The starting design is a 116-residue nanobody that sits against Ycf54 from Galdieria mainly through CDR3, supported by CDR1, CDR2 and the framework. All structures described here, and every gain, loss or tie in binding, come from calculation rather than measurement.

Target sequence: MKNDNRKYMNTYYILMANKNFLFDYEPVEEIIRERYENYKNNNLNFKLITEDDKFFFSLPEIKNIRKLIPNDVIAIISNDYEFIDWLKLRLTYVIKDQIQTDLFLI

Starting nanobody: EVQLVESGGGQVETGGSLRLSCQASGSISSFDQLAWFRQRPGKEREFVATIYVADDNTTYGSSVKGRFTISRDNAKSTVYLQMNSLKPEDTAVYYCYAYIFIRTSWGQGTQVTVSS

The two are predicted to dock like this:
Amino acid sequence: MKNDNRKYMNTYYILMANKNFLFDYEPVEEIIRERYENYKNNNLNFKLITEDDKFFFSLPEIKNIRKLIPNDVIAIISNDYEFIDWLKLRLTYVIKDQIQTDLFLI
Amino acid sequence: EVQLVESGGGQVETGGSLRLSCQASGSISSFDQLAWFRQRPGKEREFVATIYVADDNTTYGSSVKGRFTISRDNAKSTVYLQMNSLKPEDTAVYYCYAYIFIRTSWGQGTQVTVSS
């Protein structure tokens, strides 16, 4: 008889920012588009997610972060800590967090 | 903006099989990821299976691995979930999911009911 009741948890790193601030700074948008083009055919490792994804933004871990940012938001989620940390260092007015979930978000 | 329409849900007995289909309004060959999620009664929506379009890499939730198979047919713009060895715990609304850089799409869901 199996005795394993533990959930397997995935770790993701997230940046959340006001959508207008992020997209109004063209150099940041181009950096993200360039990474997407480089990785989309070879192991995509991040997503940009807007509030039209009501399921993602209903997740308790995400709702707690969302409350901290006024107006429209966008999330950048990745399993690559170094990418998220690097973005944090280049961006202003973003919230960085780490989440644990039994979902596969990437 | 991509529309997703699920079909193939229904009632089936324990041990039975069903195949779910999700037809996309556009070509799925340019998508990044397609997936199935489900929401069991009284539970939050949970991950079931995903397929990454670039390399057809698949991943399954632990409760369905070995029993469910995700696949796709580009010519029909359709993703499938083959569900075998069904259990009452698989009773849920099943949702199709698609991702194309910044854009997410969810289907409206199809009910699967597994009876004892």

Numbering is sequential along each chain, not an antibody scheme. In CDR3, Tyr99, Phe101 and Ile102 surround Leu48 on a target strand, with Phe101 also reaching the helix that bears Tyr36. The nanobody's Asp32 hydrogen-bonds to target Tyr36, its Gln33 and Tyr97 to Lys47, and its Thr104 and Trp106 to Asp53. Substitutions are all in the nanobody, and each variant is compared with the parent sequence, the best design so far.

Q33E+I102L is a poorer predicted binder than the parent. In CDR1, Glu33 turns the hydrogen bond to target Lys47 into a salt bridge. In CDR3, Ile102 packs against target Phe23, Leu48, Thr50 and Ile74, whereas Leu102 retains only Leu48. Either change could be responsible.

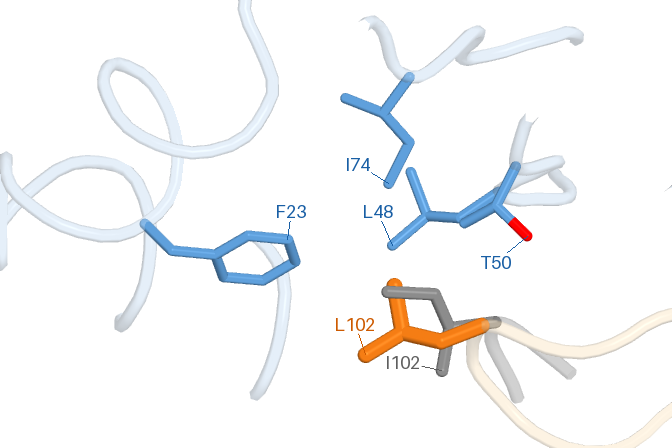
I102L near target Phe23, Leu48, Thr50 and Ile74, with the old side chain gray, the new one orange and target residues blue. The close-ups each come from a single predicted structure, whose polar contacts are dashed; only those that persist from model to model count as bonds in the text.

T59Q+Y99V scores far below the parent and yields no reliable binding mode. Thr59 in CDR2 normally touches target Phe104, while Tyr99 lies against Leu44 and Lys47 and hydrogen-bonds to the Leu48 backbone. Valine has neither the reach nor the hydroxyl of tyrosine, a plausible cause, although Gln59 may contribute.

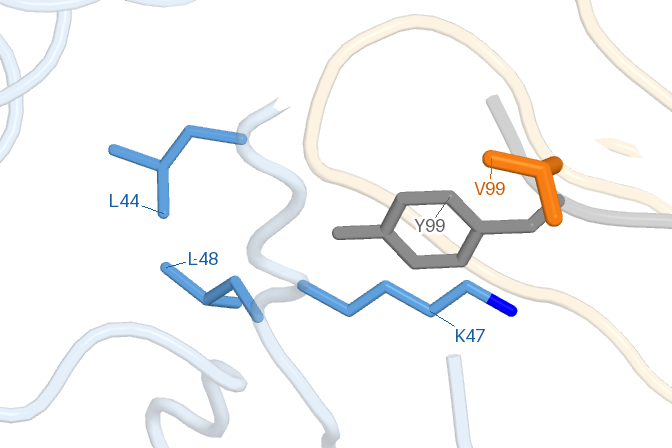
Y99V beside target Leu44, Lys47 and Leu48.

For D32E+I102M, predicted binding is essentially unchanged, and the parent is kept. Glu32 still rests on target Tyr36 and Leu44 but loses the hydrogen bond to Tyr36. Met102 keeps Leu48 and trades its other partners for Glu29. The lost contacts appear to be dispensable or compensated here.

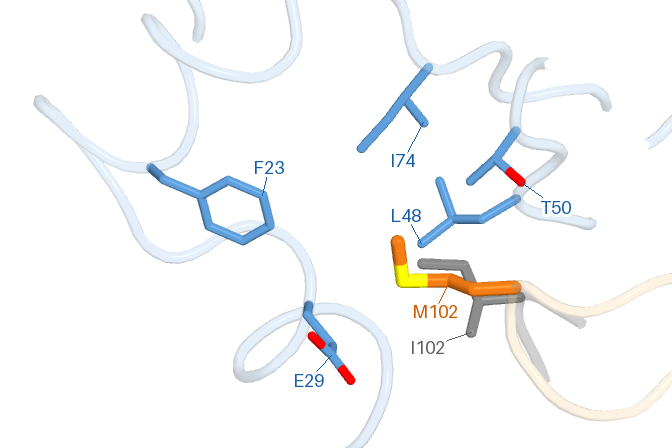
I102M among target Phe23, Glu29, Leu48, Thr50 and Ile74.

F101Y+T104Y is strongly disfavored by the calculation, which cannot place it with confidence. Phe101 in the parent fills a largely hydrophobic site formed by target Ile32, Tyr36, Phe46 and Leu48, and Thr104 hydrogen-bonds to Asp53. Tyrosine adds only a hydroxyl at 101 but a whole ring at 104, so crowding near Asp53 is the likelier problem.

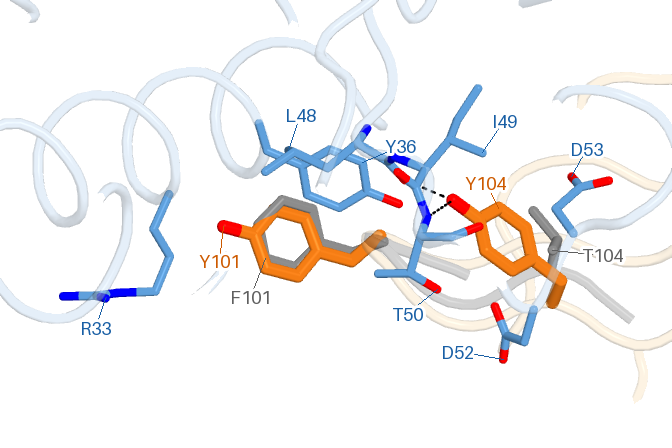
F101Y+T104Y with target Arg33, Tyr36, Leu48 and Asp53.

With D32E+A54V+Y99R, predicted binding is much weaker, and no dependable pose emerges. Valine enlarges the CDR2 residue that touches target Asn41, and arginine puts a positive charge in place of the ring lying on Lys47. Since Glu32 was tolerated in the preceding tie, suspicion falls mainly on Arg99, without excluding Val54.

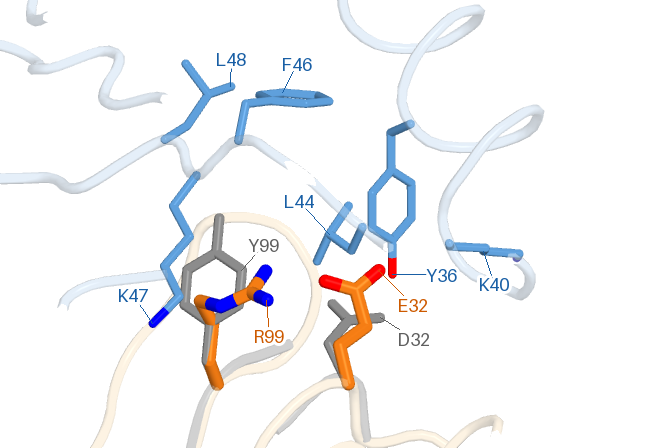
Y99R+D32E laid onto the parent's pose, near target Tyr36, Leu44, Lys47 and Leu48.

Y52W+Y97R+Y99R is a far poorer predicted binder, with an uncertain placement. Tryptophan removes the hydroxyl with which Tyr52 in CDR2 can bond to the backbone of target Ile106. The arginines replace tyrosines that both contact Lys47, where they would probably meet charge repulsion.

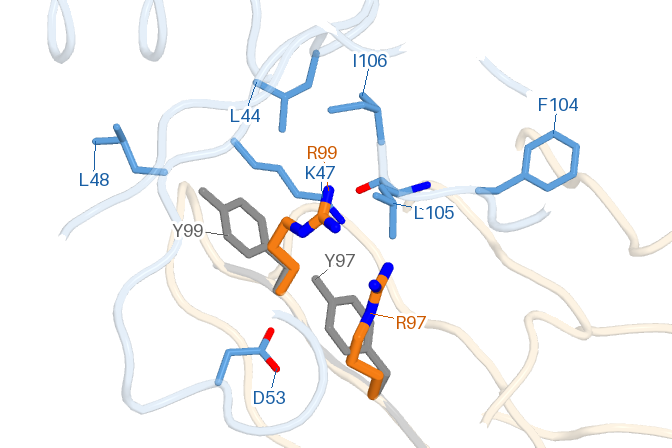
Y99R+Y97R laid onto the parent's pose, around target Leu44, Lys47, Leu48 and Asp53.

F101H+I102G also falls far below the parent in the calculation and has no well-defined pose. Histidine is smaller and more polar than the phenylalanine packed among target Ile32, Tyr36, Phe46 and Leu48. Glycine removes the neighboring side chain and may loosen CDR3. Together they presumably leave this hydrophobic surface poorly covered.

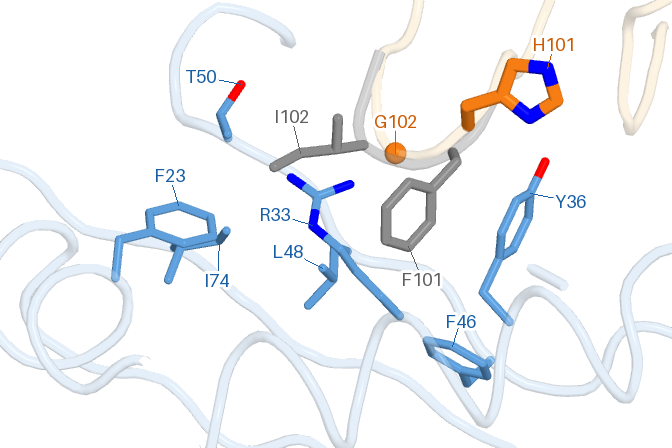
F101H+I102G laid onto the parent's pose, by target Phe23, Tyr36, Phe46 and Leu48.

A54K+F101Y+T104S is favored by the calculation and becomes the parent sequence. Lys54 keeps the contact with target Asn41, and Ser104 keeps the hydrogen bond to Asp53. Tyr101 still packs on Tyr36 and Leu48, exchanges Ile32 and Phe46 for Arg33, and bonds to Tyr36 through its own backbone. The pose shifts: the nanobody's Asp32 leaves target Leu44 and forms a salt bridge with Lys40, its Tyr52 moves from Ile106 to Asn41, and its Arg45 meets Leu103. No single substitution can be credited, but the tolerance of Tyr101 points to Tyr104 as the earlier liability.

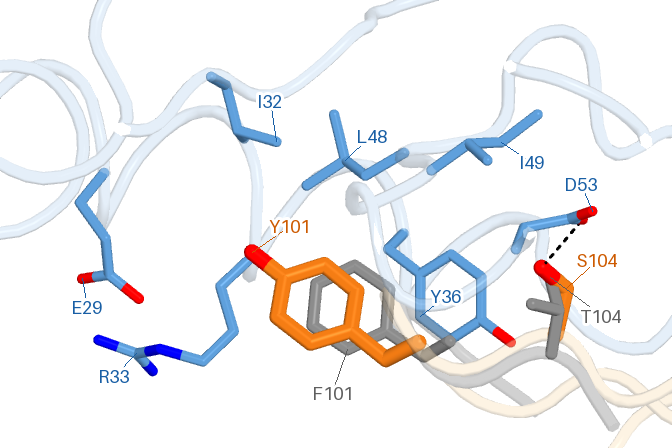
F101Y+T104S with target Ile32, Arg33, Tyr36, Leu48 and Asp53.

D32W+Y52E scores far below this new parent, and its docking is unresolved. Tryptophan cannot reproduce the salt bridge from Asp32 to target Lys40 and may crowd Tyr36. Glutamate replaces the ring resting on Asn41 with a flexible, charged group. The two effects cannot be separated.

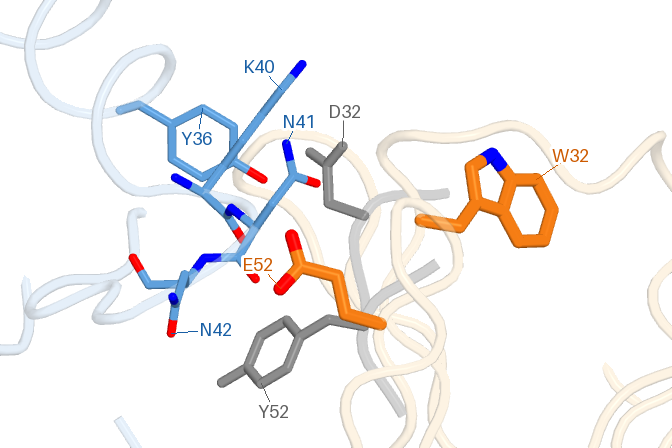
D32W+Y52E laid onto the parent's pose, near target Tyr36, Lys40, Asn41 and Asn42.

D55S+I102P is a better predicted binder and is carried forward as the parent. In CDR2, Asp55 only grazes target Asn41, whereas Ser55 packs on Asn42 and hydrogen-bonds to Asn43. Pro102 gives up Phe23 but retains Leu48. The nanobody's Tyr52 moves from Asn41 to Asn43 and regains its packing and hydrogen bond with Ile106, while the Lys40 salt bridge and a contact between Tyr99 and target Tyr36 disappear. A small neutral hydroxyl may suit the asparagine-rich loop, and proline may stiffen CDR3, but neither is tested alone.

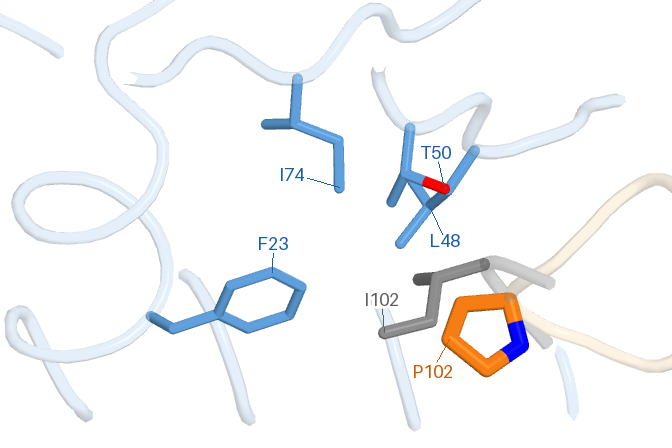
I102P beside target Phe23, Leu48, Thr50 and Ile74.

Predicted binding is much weaker for S55I+Y99F, which finds no convincing pose. Isoleucine cannot make the side-chain hydrogen bond of Ser55 to target Asn43. Phenylalanine preserves the ring at 99 but lacks the hydroxyl that can engage the Leu48 backbone. The ring alone may therefore be insufficient, although Ile55 could also explain the result.

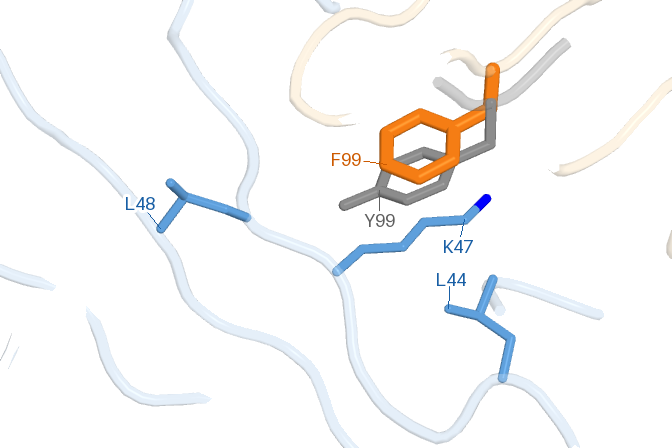
Y99F next to target Leu44, Lys47 and Leu48.

The calculation heavily disfavors Y52W+Y101V and leaves its placement in doubt. Tryptophan is bulkier than the Tyr52 fitted against target Asn43 and Ile106, and may disrupt the bond to the Ile106 backbone. Valine is probably too short to span Tyr36, Phe46 and Leu48 as Tyr101 does.

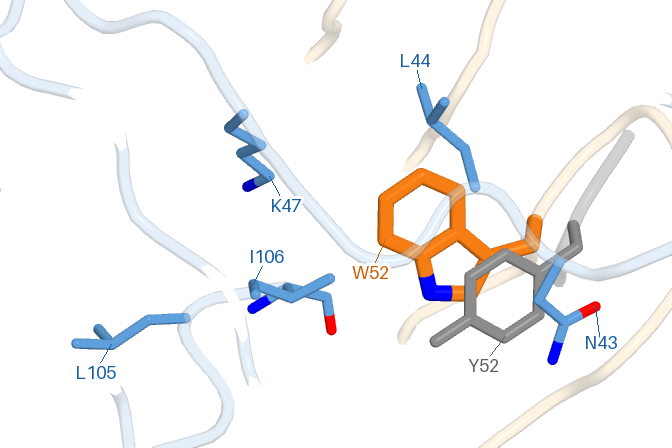
Y52W near target Asn43, Leu44 and Ile106.

D32M+Y101F scores far below the parent. Met32 preserves packing on target Tyr36 and Leu44 but not the hydrogen bond to Tyr36. Phe101 keeps Leu48 and moves from Tyr36 and Phe46 toward Glu29 and Ile32. Elsewhere, the nanobody's Lys54 loses target Asn41 and its Tyr52 gains Leu44. A weakened overall hold on Tyr36 is a reasonable inference, though Glu32 lost the same hydrogen bond without evident cost.

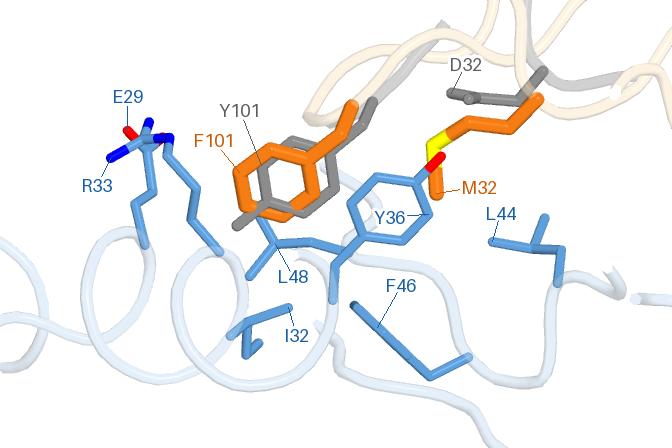
Y101F+D32M with target Glu29, Ile32, Tyr36, Leu44, Phe46 and Leu48.

T59N+Y99P+S104I is a much poorer predicted binder, lacking any trustworthy pose. Thr59 has no persistent target contact in this parent, so the CDR3 changes are the likelier causes. Proline removes the ring and hydroxyl that engage target Leu44, Lys47 and Leu48, and isoleucine places a nonpolar group where Ser104 bonds to Asp53.

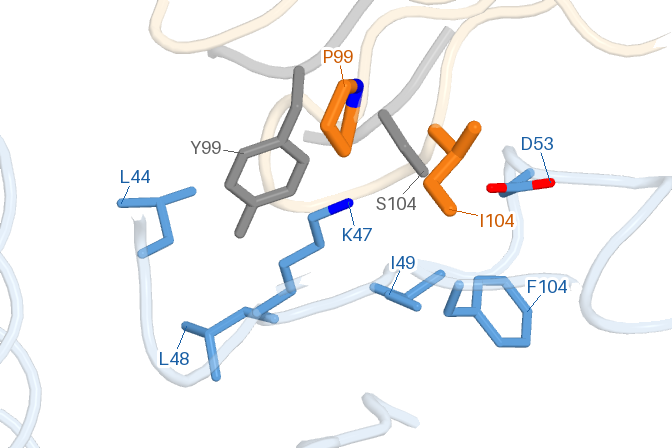
Y99P+S104I laid onto the parent's pose, by target Leu44, Lys47, Leu48 and Asp53.

Y101F+P102E is disfavored by the calculation. Phe101 retains target Tyr36 and Leu48 and exchanges Phe46 for Ile32 and Arg33. Glu102 keeps Leu48, reaches Phe23 and forms a salt bridge with Arg33, while the nanobody's Lys54 loses a hydrogen bond to Tyr36. The contacts do not clearly explain the decline, though a carboxylate beside hydrophobic residues may be costly.

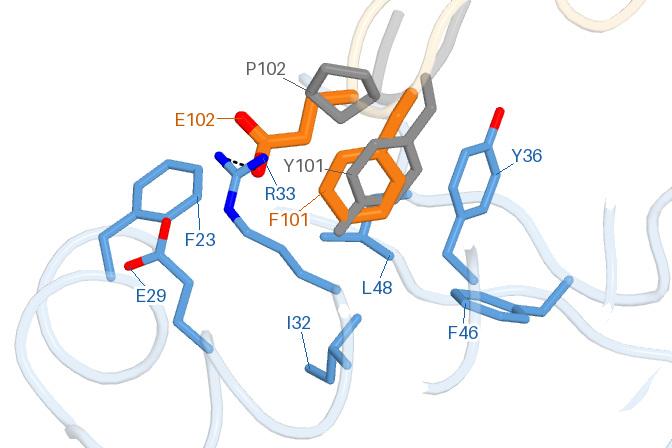
Y101F+P102E among target Phe23, Ile32, Arg33, Tyr36, Phe46 and Leu48.

For D32P+T50V+S55R, predicted binding is far weaker and no pose is secure. Proline removes the hydrogen bond from Asp32 to target Tyr36 and may distort CDR1. Arginine is much larger than the serine lodged against Asn42 and Asn43. Thr50 in CDR2 has no stable target contact, so any effect of valine is probably indirect.

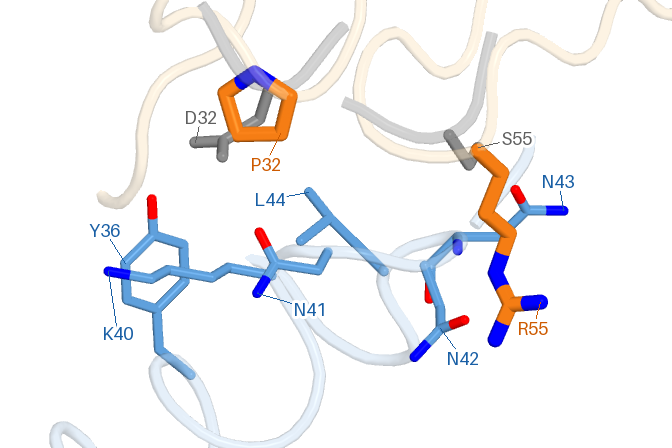
S55R+D32P laid onto the parent's pose, near target Tyr36, Asn42, Asn43 and Leu44.

The best design overall carries A54K+D55S+F101Y+I102P+T104S. It scores far above the starting nanobody, and its interface is modelled with confidence.

Final nanobody: EVQLVESGGGQVETGGSLRLSCQASGSISSFDQLAWFRQRPGKEREFVATIYVKSDNTTYGSSVKGRFTISRDNAKSTVYLQMNSLKPEDTAVYYCYAYIYPRSSWGQGTQVTVSS

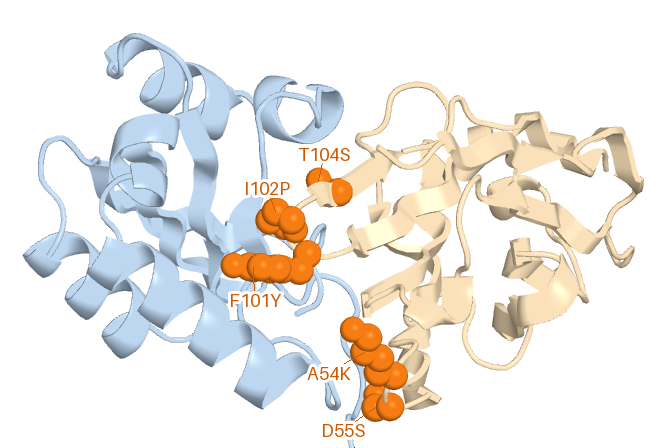
The final complex, with the target pale blue, the nanobody pale orange and side chains that differ from the start as orange spheres.

The predictions favor a binder that covers Leu48 and Tyr36 of Ycf54 with aromatic rings and meets the surrounding polar groups with hydrogen bonds. On the nanobody, that means tyrosine at 99, where every variant with a replacement scores far lower, albeit always alongside other substitutions. Position 101 suits an aromatic residue, apparently tyrosine in the final context. Position 102 accommodates proline or another nonpolar residue that stays on Leu48.

Around this core, the calculation favors small hydroxyl side chains at nanobody positions 55 and 104, facing target Asn43 and Asp53, and tyrosine at 52, against Ile106. The best design also uses Asp32 and Lys54 to bond to target Tyr36, Gln33 and Tyr97 to bond to Lys47, and Arg103 to pair with Asp52. The changes to avoid, on these predictions, are bulky residues at 55 or 104, loss of the rings at 99 or 101, and positive charge beside target Lys47. A new salt bridge is not in itself a sign of stronger predicted binding.